Fitting a helical minibinder to a PIN domain

A protein surface that mixes oily side chains, exposed backbone and scattered charges poses a problem of matching. A binder has to cover the nonpolar parts closely while offering new partners to any polar groups that it takes away from water. The site in this study, formed mostly by helices and loops of a PIN domain-containing protein from Cyanophyceae, was such a surface.

The target sequence: MRYLLDTDHISFLQRRSGTEYLKLLTRINQYPVDEFAFSIISFHEQVIGVHSFINRAKSTTDVVRGYNLLSEVIQGFSNAHILSFDTQAAETFIQLRKQKVRIATMDLRIASIALSKELILLTRNVRDFQQVPKLVIEDWTI

The starting design, a 79-residue minibinder: DDDDDDDDFSDDKKMRFFIFQFIAILRFLQHKRENEEARRRARRNGDGDDEDEEEQQRRQQARAESLFEAARRKFRALQ

This is the structural model for those sequences.
Amino acid sequence: MRYLLDTDHISFLQRRSGTEYLKLLTRINQYPVDEFAFSIISFHEQVIGVHSFINRAKSTTDVVRGYNLLSEVIQGFSNAHILSFDTQAAETFIQLRKQKVRIATMDLRIASIALSKELILLTRNVRDFQQVPKLVIEDWTI
Amino acid sequence: DDDDDDDDFSDDKKMRFFIFQFIAILRFLQHKRENEEARRRARRNGDGDDEDEEEQQRRQQARAESLFEAARRKFRALQ
Repeated sequence: MRYLLDTDHISFLQRRSGTEYLKLLTRINQYPVDEFAFSIISFHEQVIGVHSFINRAKSTTDVVRGYNLLSEVIQGFSNAHILSFDTQAAETFIQLRKQKVRIATMDLRIASIALSKELILLTRNVRDFQQVPKLVIEDWTI
Repeated sequence: DDDDDDDDFSDDKKMRFFIFQFIAILRFLQHKRENEEARRRARRNGDGDDEDEEEQQRRQQARAESLFEAARRKFRALQ
């Protein structure tokens, strides 16, 4: 296992061609699948998004769609290698805050998981994550 | 801890978009895992000939394109 995938922050589906999405997946396909993981923080963010959608639904149809989305998130997550925010990650997070690293709290938690496990973070959000000392970052969409 | 959100999209739209993208990537990785296990099993059983790497990559490329379009359709349906 060498790579932590960050799938948030950048809209692939808004682009007509999907070029960035396809570049990412083409490069992922060059390595064994066991090289890749997601963080529990990414799952948490998906659940928050589904909750917000359900909470704002104005029709029975949209409530049904919201719970179908939640089911899809659970099914996808059950088939992936997911890394927890454990004590080691929490200690890393505290040290980064003492060093005055100022990025969004959820992003700093993702960075802390990657650092504590010595993983390369795959993200398009290089601008924010490059502020994290010792974090190795790669953008496979370019 | 309140993060200042970007003004480009409502939070609801951003979350729906990330959900479909996340699901598409997870389904691609699930398919990739299944293929790797099938190839591993075939080698253990002595079935000699596997698909070459170029044909495997073409299949995975077609799968990625199909998942992307399905995710786009679901995203558009919620707009």

Nothing was measured at the bench; every structure and every effect on binding was a computed prediction. The binder met the target mainly through two helices. Each candidate added mutations to the incumbent, the best design up to that point, and was compared with it.

The first candidate was R16F/E36Q, both on the binder's first helix. Binder R16 had rested against target F53, while E36 had touched target P32 and V33 and hydrogen-bonded to the V33 backbone. The predicted verdict was destabilizing for binding. The phenylalanine reached target F53 and L69, and the glutamine kept the hydrogen bond but lost its packing. Binder F18 also left target H9 and I10, so the losses may have outweighed the added nonpolar contact.

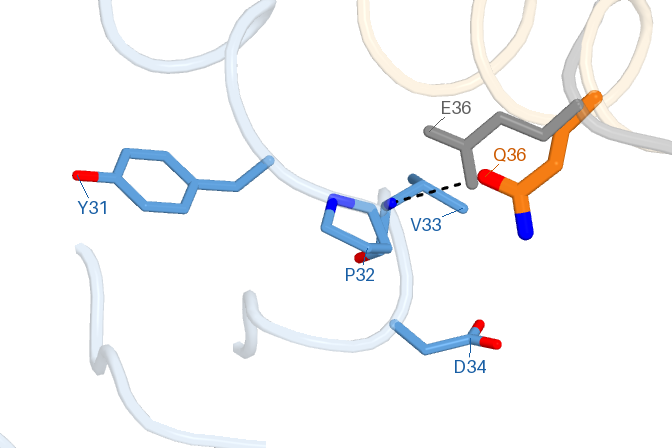
E36Q is shown with the old side chain in gray, the new one in orange, and target Y31, P32, V33 and D34 in blue. Each close-up shows one of several predicted models, with close polar atoms joined by dashes; the text counts only contacts that most of the models share.

F17R/R33H changed two more first-helix residues. Binder F17 had lain against target S11 and Q14, and R33 had touched target V33 and formed a salt bridge with D34. When the pair went into the binder, predicted affinity fell sharply. The complex could not be modelled reliably, leaving no new contacts to read. Histidine is shorter than arginine and mostly uncharged, so a lost salt bridge was one plausible cause.

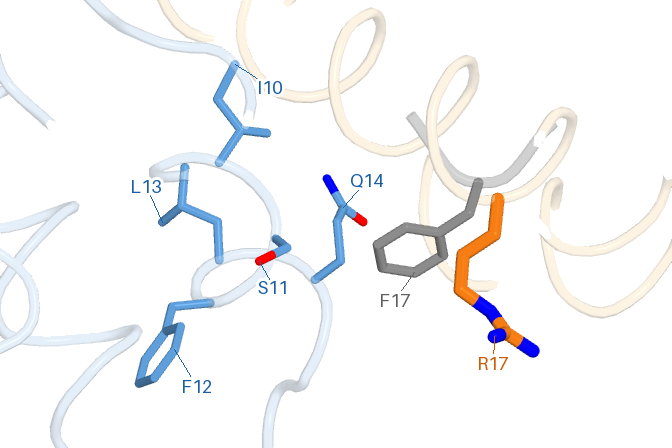
F17R is shown beside target S11, F12, L13 and Q14.

F17W/F68L enlarged the binder ring next to target S11 and Q14 and replaced a second-helix ring that had covered target L13, G18 and Y21. The computed binding verdict on this pair was neutral, and the starting design stayed. Tryptophan retained target Q14, and leucine retained G18 and Y21. New contacts from binder F22 and L26 to target F77 may have offset what was given up.

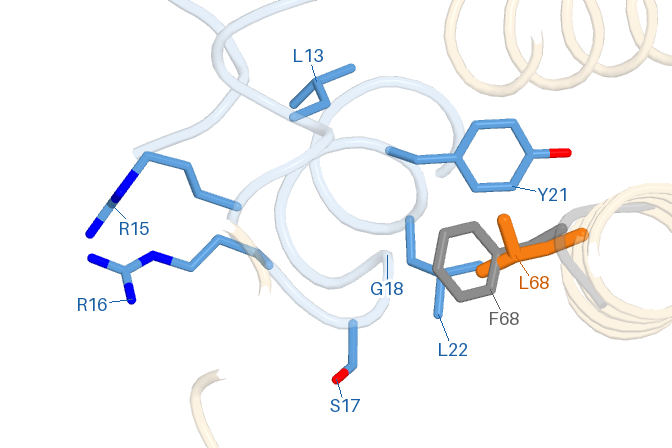
F68L is shown among target L13, G18, Y21 and L22.

In I23W/R33M, the binder exchanged an isoleucine that had touched target E72 and the arginine that had paired with target D34. With these mutations, predicted binding came out far weaker than for the incumbent. No dependable binding geometry emerged. Methionine cannot form a salt bridge, which again cast suspicion on losing the arginine, although the bulky tryptophan could also have crowded the interface.

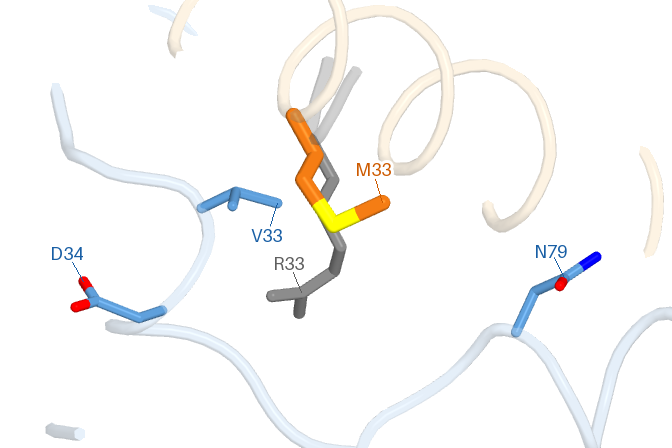
R33M is shown near target V33, D34 and N79.

A24P/L67V altered one residue on each helix. Binder A24 had sat against target Y21, which L67 had only grazed. The prediction flagged this candidate as probably much looser than the incumbent, and its placement on the target was uncertain. Proline lacks the amide hydrogen that a helix uses for its internal bonding, so distortion of the first helix seemed the likelier explanation.

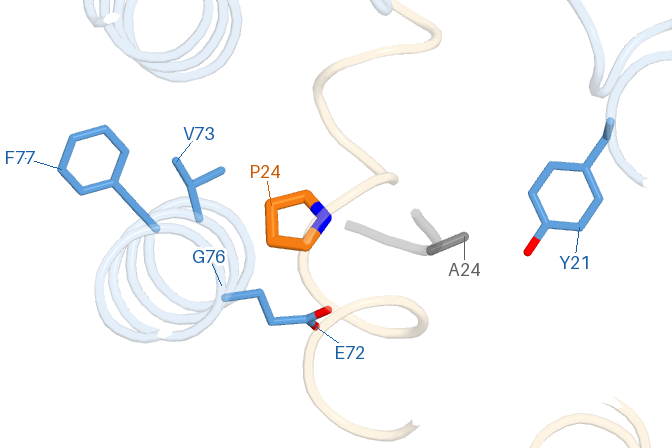
A24P is laid onto the earlier design's pose, with target Y21, E72, V73 and F77.

D1N/I25L combined a terminal position with a central one. Binder D1 had brushed target T105, whereas I25 had nestled among target T7, Y21, L25 and F38. The modelled effect on binding was negative. The asparagine found no lasting partner. The leucine kept target Y21 and F38, adding I10 and a backbone hydrogen bond to Y21, but lost T7 and L25. Because leucine and isoleucine differ only in branching, the result suggested a pocket sensitive to shape.

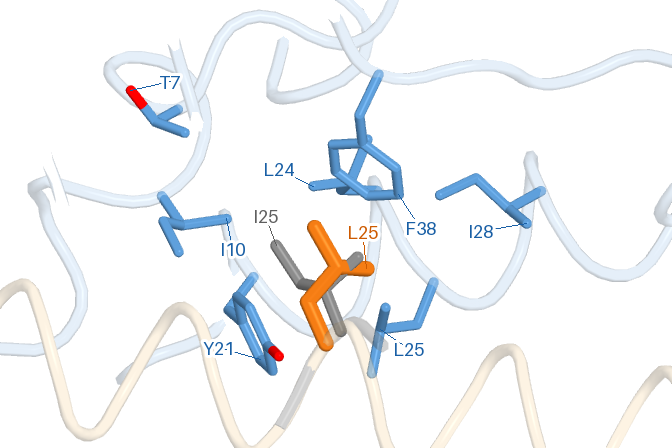
I25L is shown among target T7, I10, Y21, L25 and F38.

Next came D3L/F68Q. Binder D3, in a loop, had made only glancing contact with target T105, and F68 had covered target L13, G18 and Y21. The change was predicted to be strongly destabilizing for binding. The leucine had no steady partner, and the glutamine held only target Y21. A polar amide was probably a poor substitute at a position where nonpolar leucine had been tolerated.

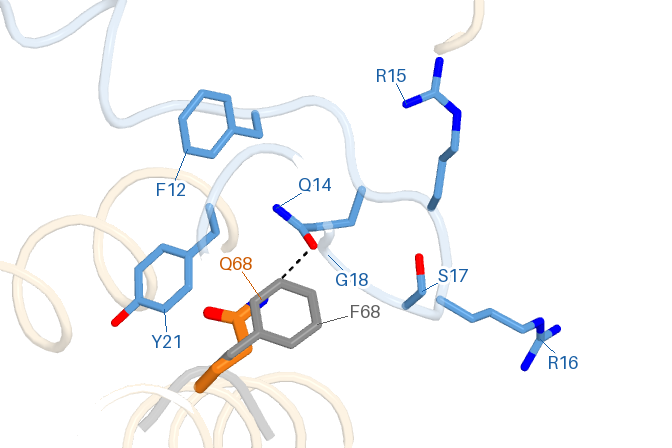
F68Q is shown beside target R16, S17, G18 and Y21.

F22T/D47E replaced a first-helix ring that had pressed against target F38 and Q46, along with a binder loop residue that had no regular contact. When these mutations went in, predicted affinity rose, and the candidate became the incumbent. The threonine fitted against target T7, Q46 and F77 and hydrogen-bonded to Q46, while binder E47 stayed unengaged. Threonine offers both a hydroxyl and a methyl group, which plausibly suited this partly polar spot, even though binder I19 and Q21 lost hydrogen bonds. Neither mutation was tested alone.

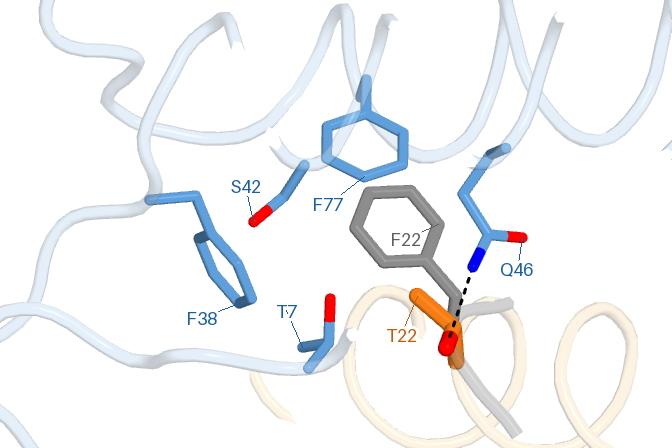
F22T is shown among target T7, F38, Q46 and F77.

On that new background came D12S/A64Q. Binder D12 had formed a salt bridge with target R56, and A64 had touched target L25 and made a backbone hydrogen bond to Y21. For this pair, the predicted binding verdict was unfavorable. Serine lost the bridge. Glutamine kept target L25 and bonded to T26, but binder Q61 lost its own bond to T26. The candidate seemingly traded hydrogen bonds while surrendering a charge pair.

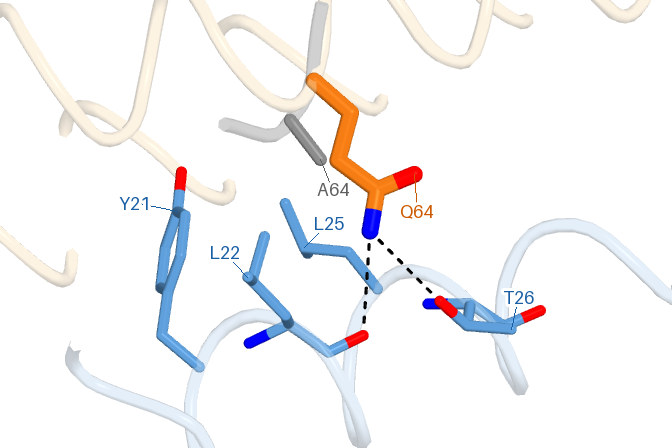
A64Q is shown near target Y21, L22, L25 and T26.

F18Y/K32S added a hydroxyl to a binder ring beside target D8 and I10. It also shortened a lysine that had stretched across target I28, N29 and V33 and bonded to the backbone of N29 and Y31. With both changes, computed binding came out much weaker than for the incumbent, and no trustworthy complex was obtained. Serine probably could not span the distance that lysine had, though a cost from burying the tyrosine hydroxyl could not be excluded.

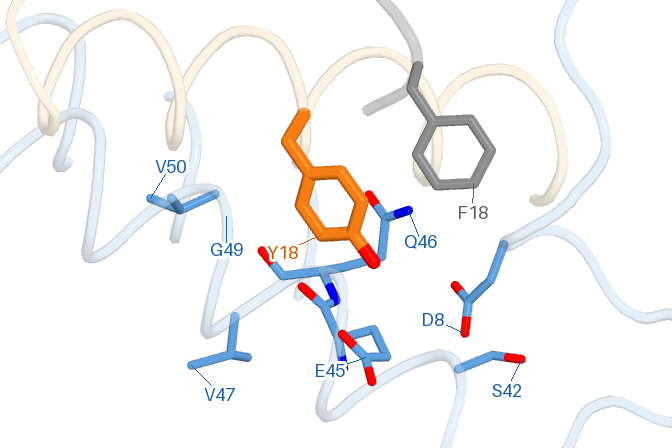
F18Y is laid onto the earlier design's pose, with target D8, E45, Q46 and G49.

A64L/F68I changed positions a turn apart on the second helix. Binder A64 had adjoined target Y21 and L25, and F68 had lain over target S17, G18 and Y21. This candidate was flagged in the modelling as probably far looser than the incumbent. The leucine touched only target L25, the isoleucine touched only Y21, and binder R33 lost its salt bridge. Extra bulk at one position and a branched, smaller group at the other may have changed how the helix was seated.

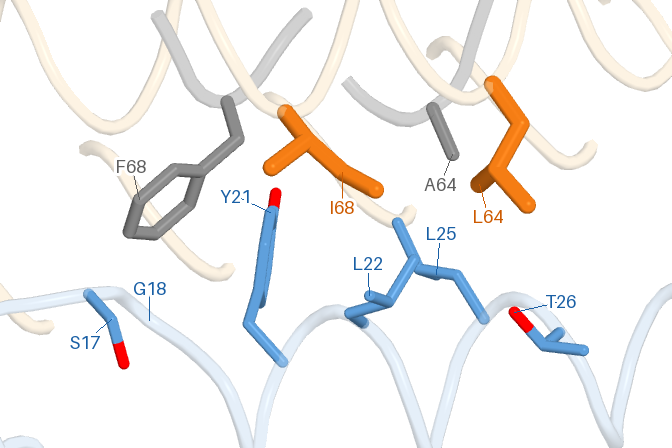
A64L/F68I is shown with target S17, G18, Y21 and L25.

K32Y/A64Y put tyrosines in place of the binder lysine that had bonded to the backbone of target N29 and Y31 and the alanine beside target L25. The predicted effect on binding was strongly negative. The binder's position could not be established. Both positions had already featured in weaker candidates, consistent with a need for lysine's flexible reach and alanine's small size, but their contributions remained entangled.

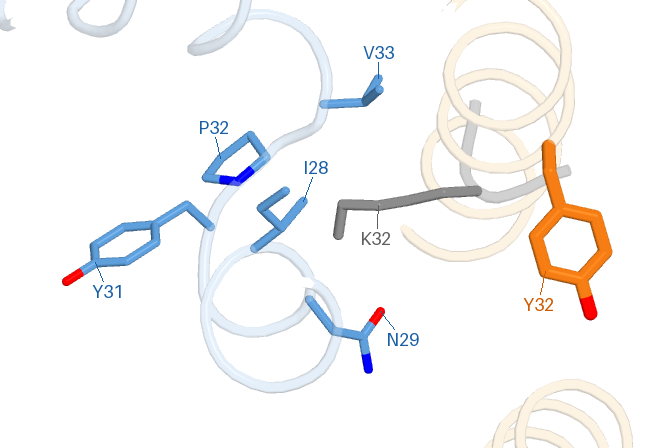
K32Y is laid onto the earlier design's pose, with target I28, N29, Y31 and V33.

R16L/F17A involved neighbors on the first helix. Binder R16 had leaned on target F53, while F17 had no persistent contact in this incumbent. The computed verdict was stabilizing for binding, and both mutations were carried forward with F22T/D47E. Leucine kept target F53, and alanine just skimmed L13. Binder Q21 regained its bond to the target F12 backbone, T22 bonded to target T7, and I25 touched T7 again. Shedding a charge and an idle ring may have let the helix settle more closely.

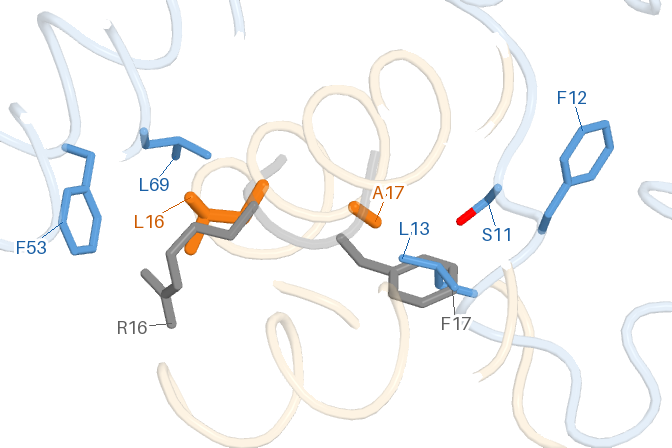
R16L/F17A is shown with target S11, L13, F53 and L69.

Q21F/I25L followed. Binder Q21 had lain along the target stretch from I10 to L13, bonding to the backbone of I10 and F12, and I25 had touched target T7, Y21 and L25. When these mutations were introduced, modelled affinity fell. The phenylalanine shifted to target Q14 and Y21 and the leucine to F38, each making a backbone hydrogen bond to Y21. A phenyl ring cannot replace an amide's hydrogen bonds, a likely cost, though I25L had also appeared in a weaker candidate before.

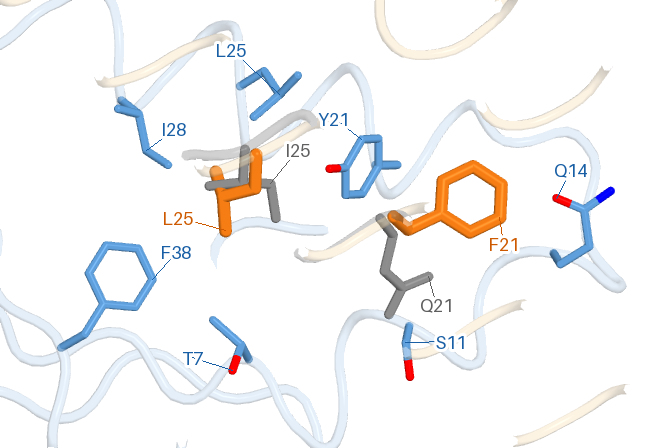
Q21F/I25L is shown among target T7, Q14, Y21, L25 and F38.

In I19L/Q60F, the outgoing binder isoleucine had contacted target Q46, G49, V50 and L69, and the second-helix glutamine had touched target N29. Here the predicted binding verdict was neutral, so the incumbent stayed. Leucine kept all of those neighbors except G49, and phenylalanine still met N29. Largely preserved packing probably explained the tie, with the ring finding nothing new to cover.

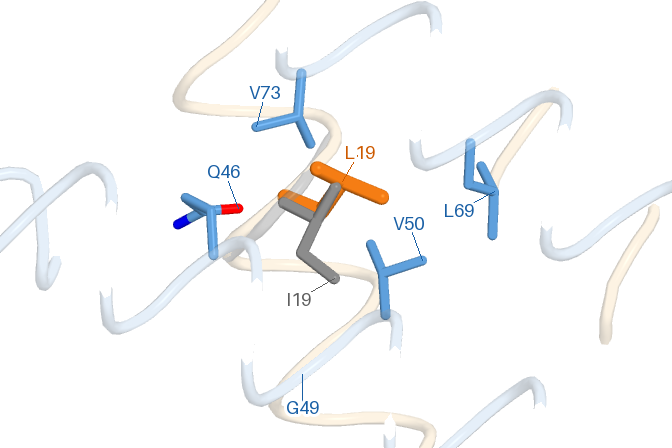
I19L is shown among target Q46, G49, V50 and L69.

F18G/Q30F removed the binder ring that had spanned target D8, H9, I10 and S11 and replaced a glutamine beside target N79. With this pair, predicted binding came out about equal to the incumbent's, and neither mutation was kept. Glycine scarcely reached target S11 and Q46, while phenylalanine stayed against N79. The contacts did not explain why losing so much packing made so little difference.

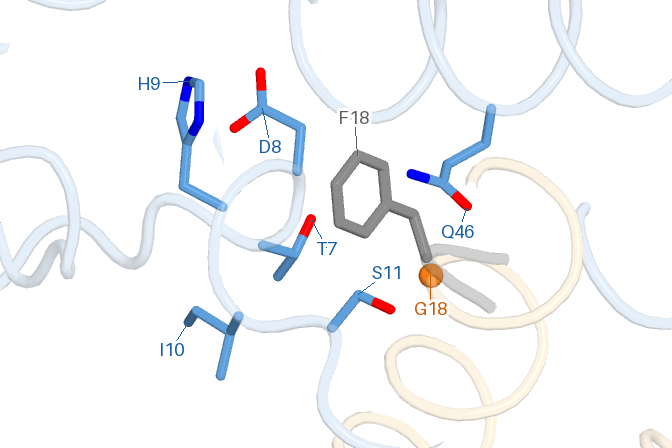
F18G is shown beside target D8, H9, I10, S11 and Q46.

M15I/Q21R exchanged a binder methionine lying against target G49 and the glutamine bonded to the backbone of target I10 and F12. The calculation flagged it as probably looser than the incumbent. Isoleucine retained G49. Arginine touched target S11, L13, Q14 and Y21 but made neither backbone bond. Although arginine can donate hydrogen bonds, it was perhaps too long to do so here, and like phenylalanine it left glutamine's role unfilled.

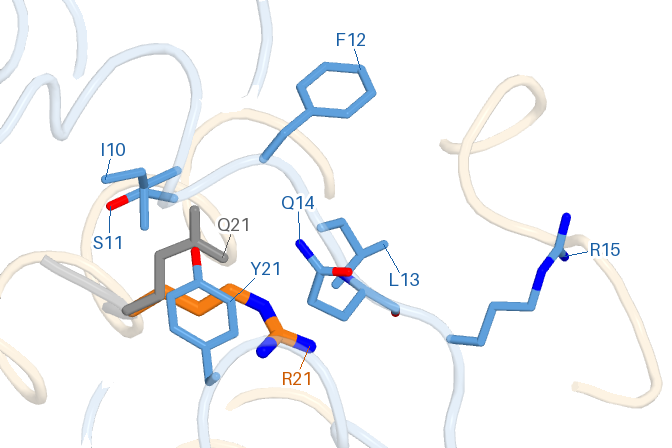
Q21R is shown with target I10, S11, F12, L13, Q14 and Y21.

F18L/E36P replaced the binder ring along target D8 to S11 and the glutamate that had touched target P32 and bonded to the V33 backbone. The computed effect on binding was negative. Leucine kept target D8, I10 and S11, whereas proline made no lasting contact. Since even glycine had been tolerated at binder position 18, the lost glutamate contacts and proline's strain on the helix were the more likely causes.

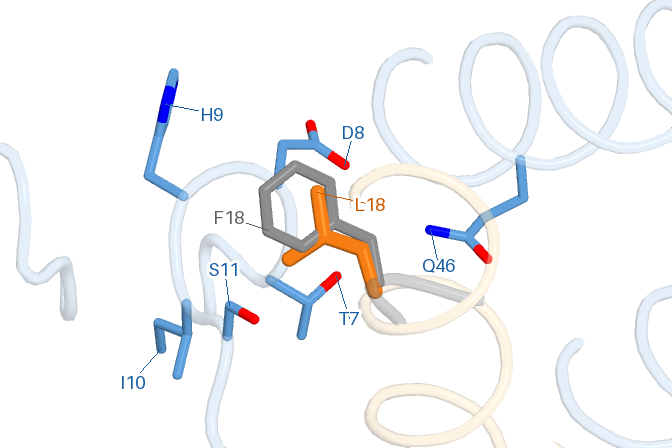
F18L is shown near target D8, H9, I10 and S11.

The best design overall was R16L/F17A/F22T/D47E. It was predicted to bind better than the starting design, and its interface was modelled with confidence.

Its sequence: DDDDDDDDFSDDKKMLAFIFQTIAILRFLQHKRENEEARRRARRNGEGDDEDEEEQQRRQQARAESLFEAARRKFRALQ

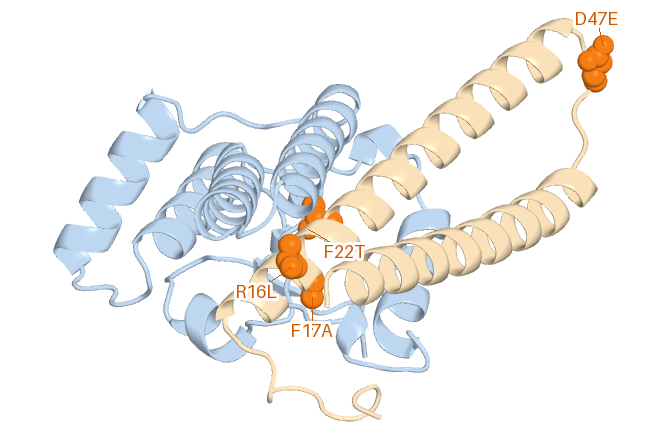
The whole final complex is shown with the target in pale blue, the binder in pale orange and the side chains that differ from the start as orange spheres.

Because mutations always came in pairs, the preferences of single positions remained inferences. The predictions favored a first helix with nonpolar side chains at binder positions 16 and 19, facing target F53, V50 and L69, and isoleucine rather than leucine at 25. Among these they favored well-placed polar groups: glutamine at 21 for the backbone of target I10 and F12, and threonine at 22 for target T7 and Q46. Farther along, they favored keeping the long charged side chains of binder K32, R33 and E36, which engaged exposed target backbone and target D34. Binder positions 17 and 18 did not appear to require rings.

On the second helix, the predictions favored a small alanine at 64 against target L25, and phenylalanine at 68 against target G18 and Y21, with leucine tolerated there. They disfavored candidates that put proline in the first helix, added bulk at 64, placed glutamine or isoleucine at 68, or gave up the polar side chains at 21, 32, 33 or 36.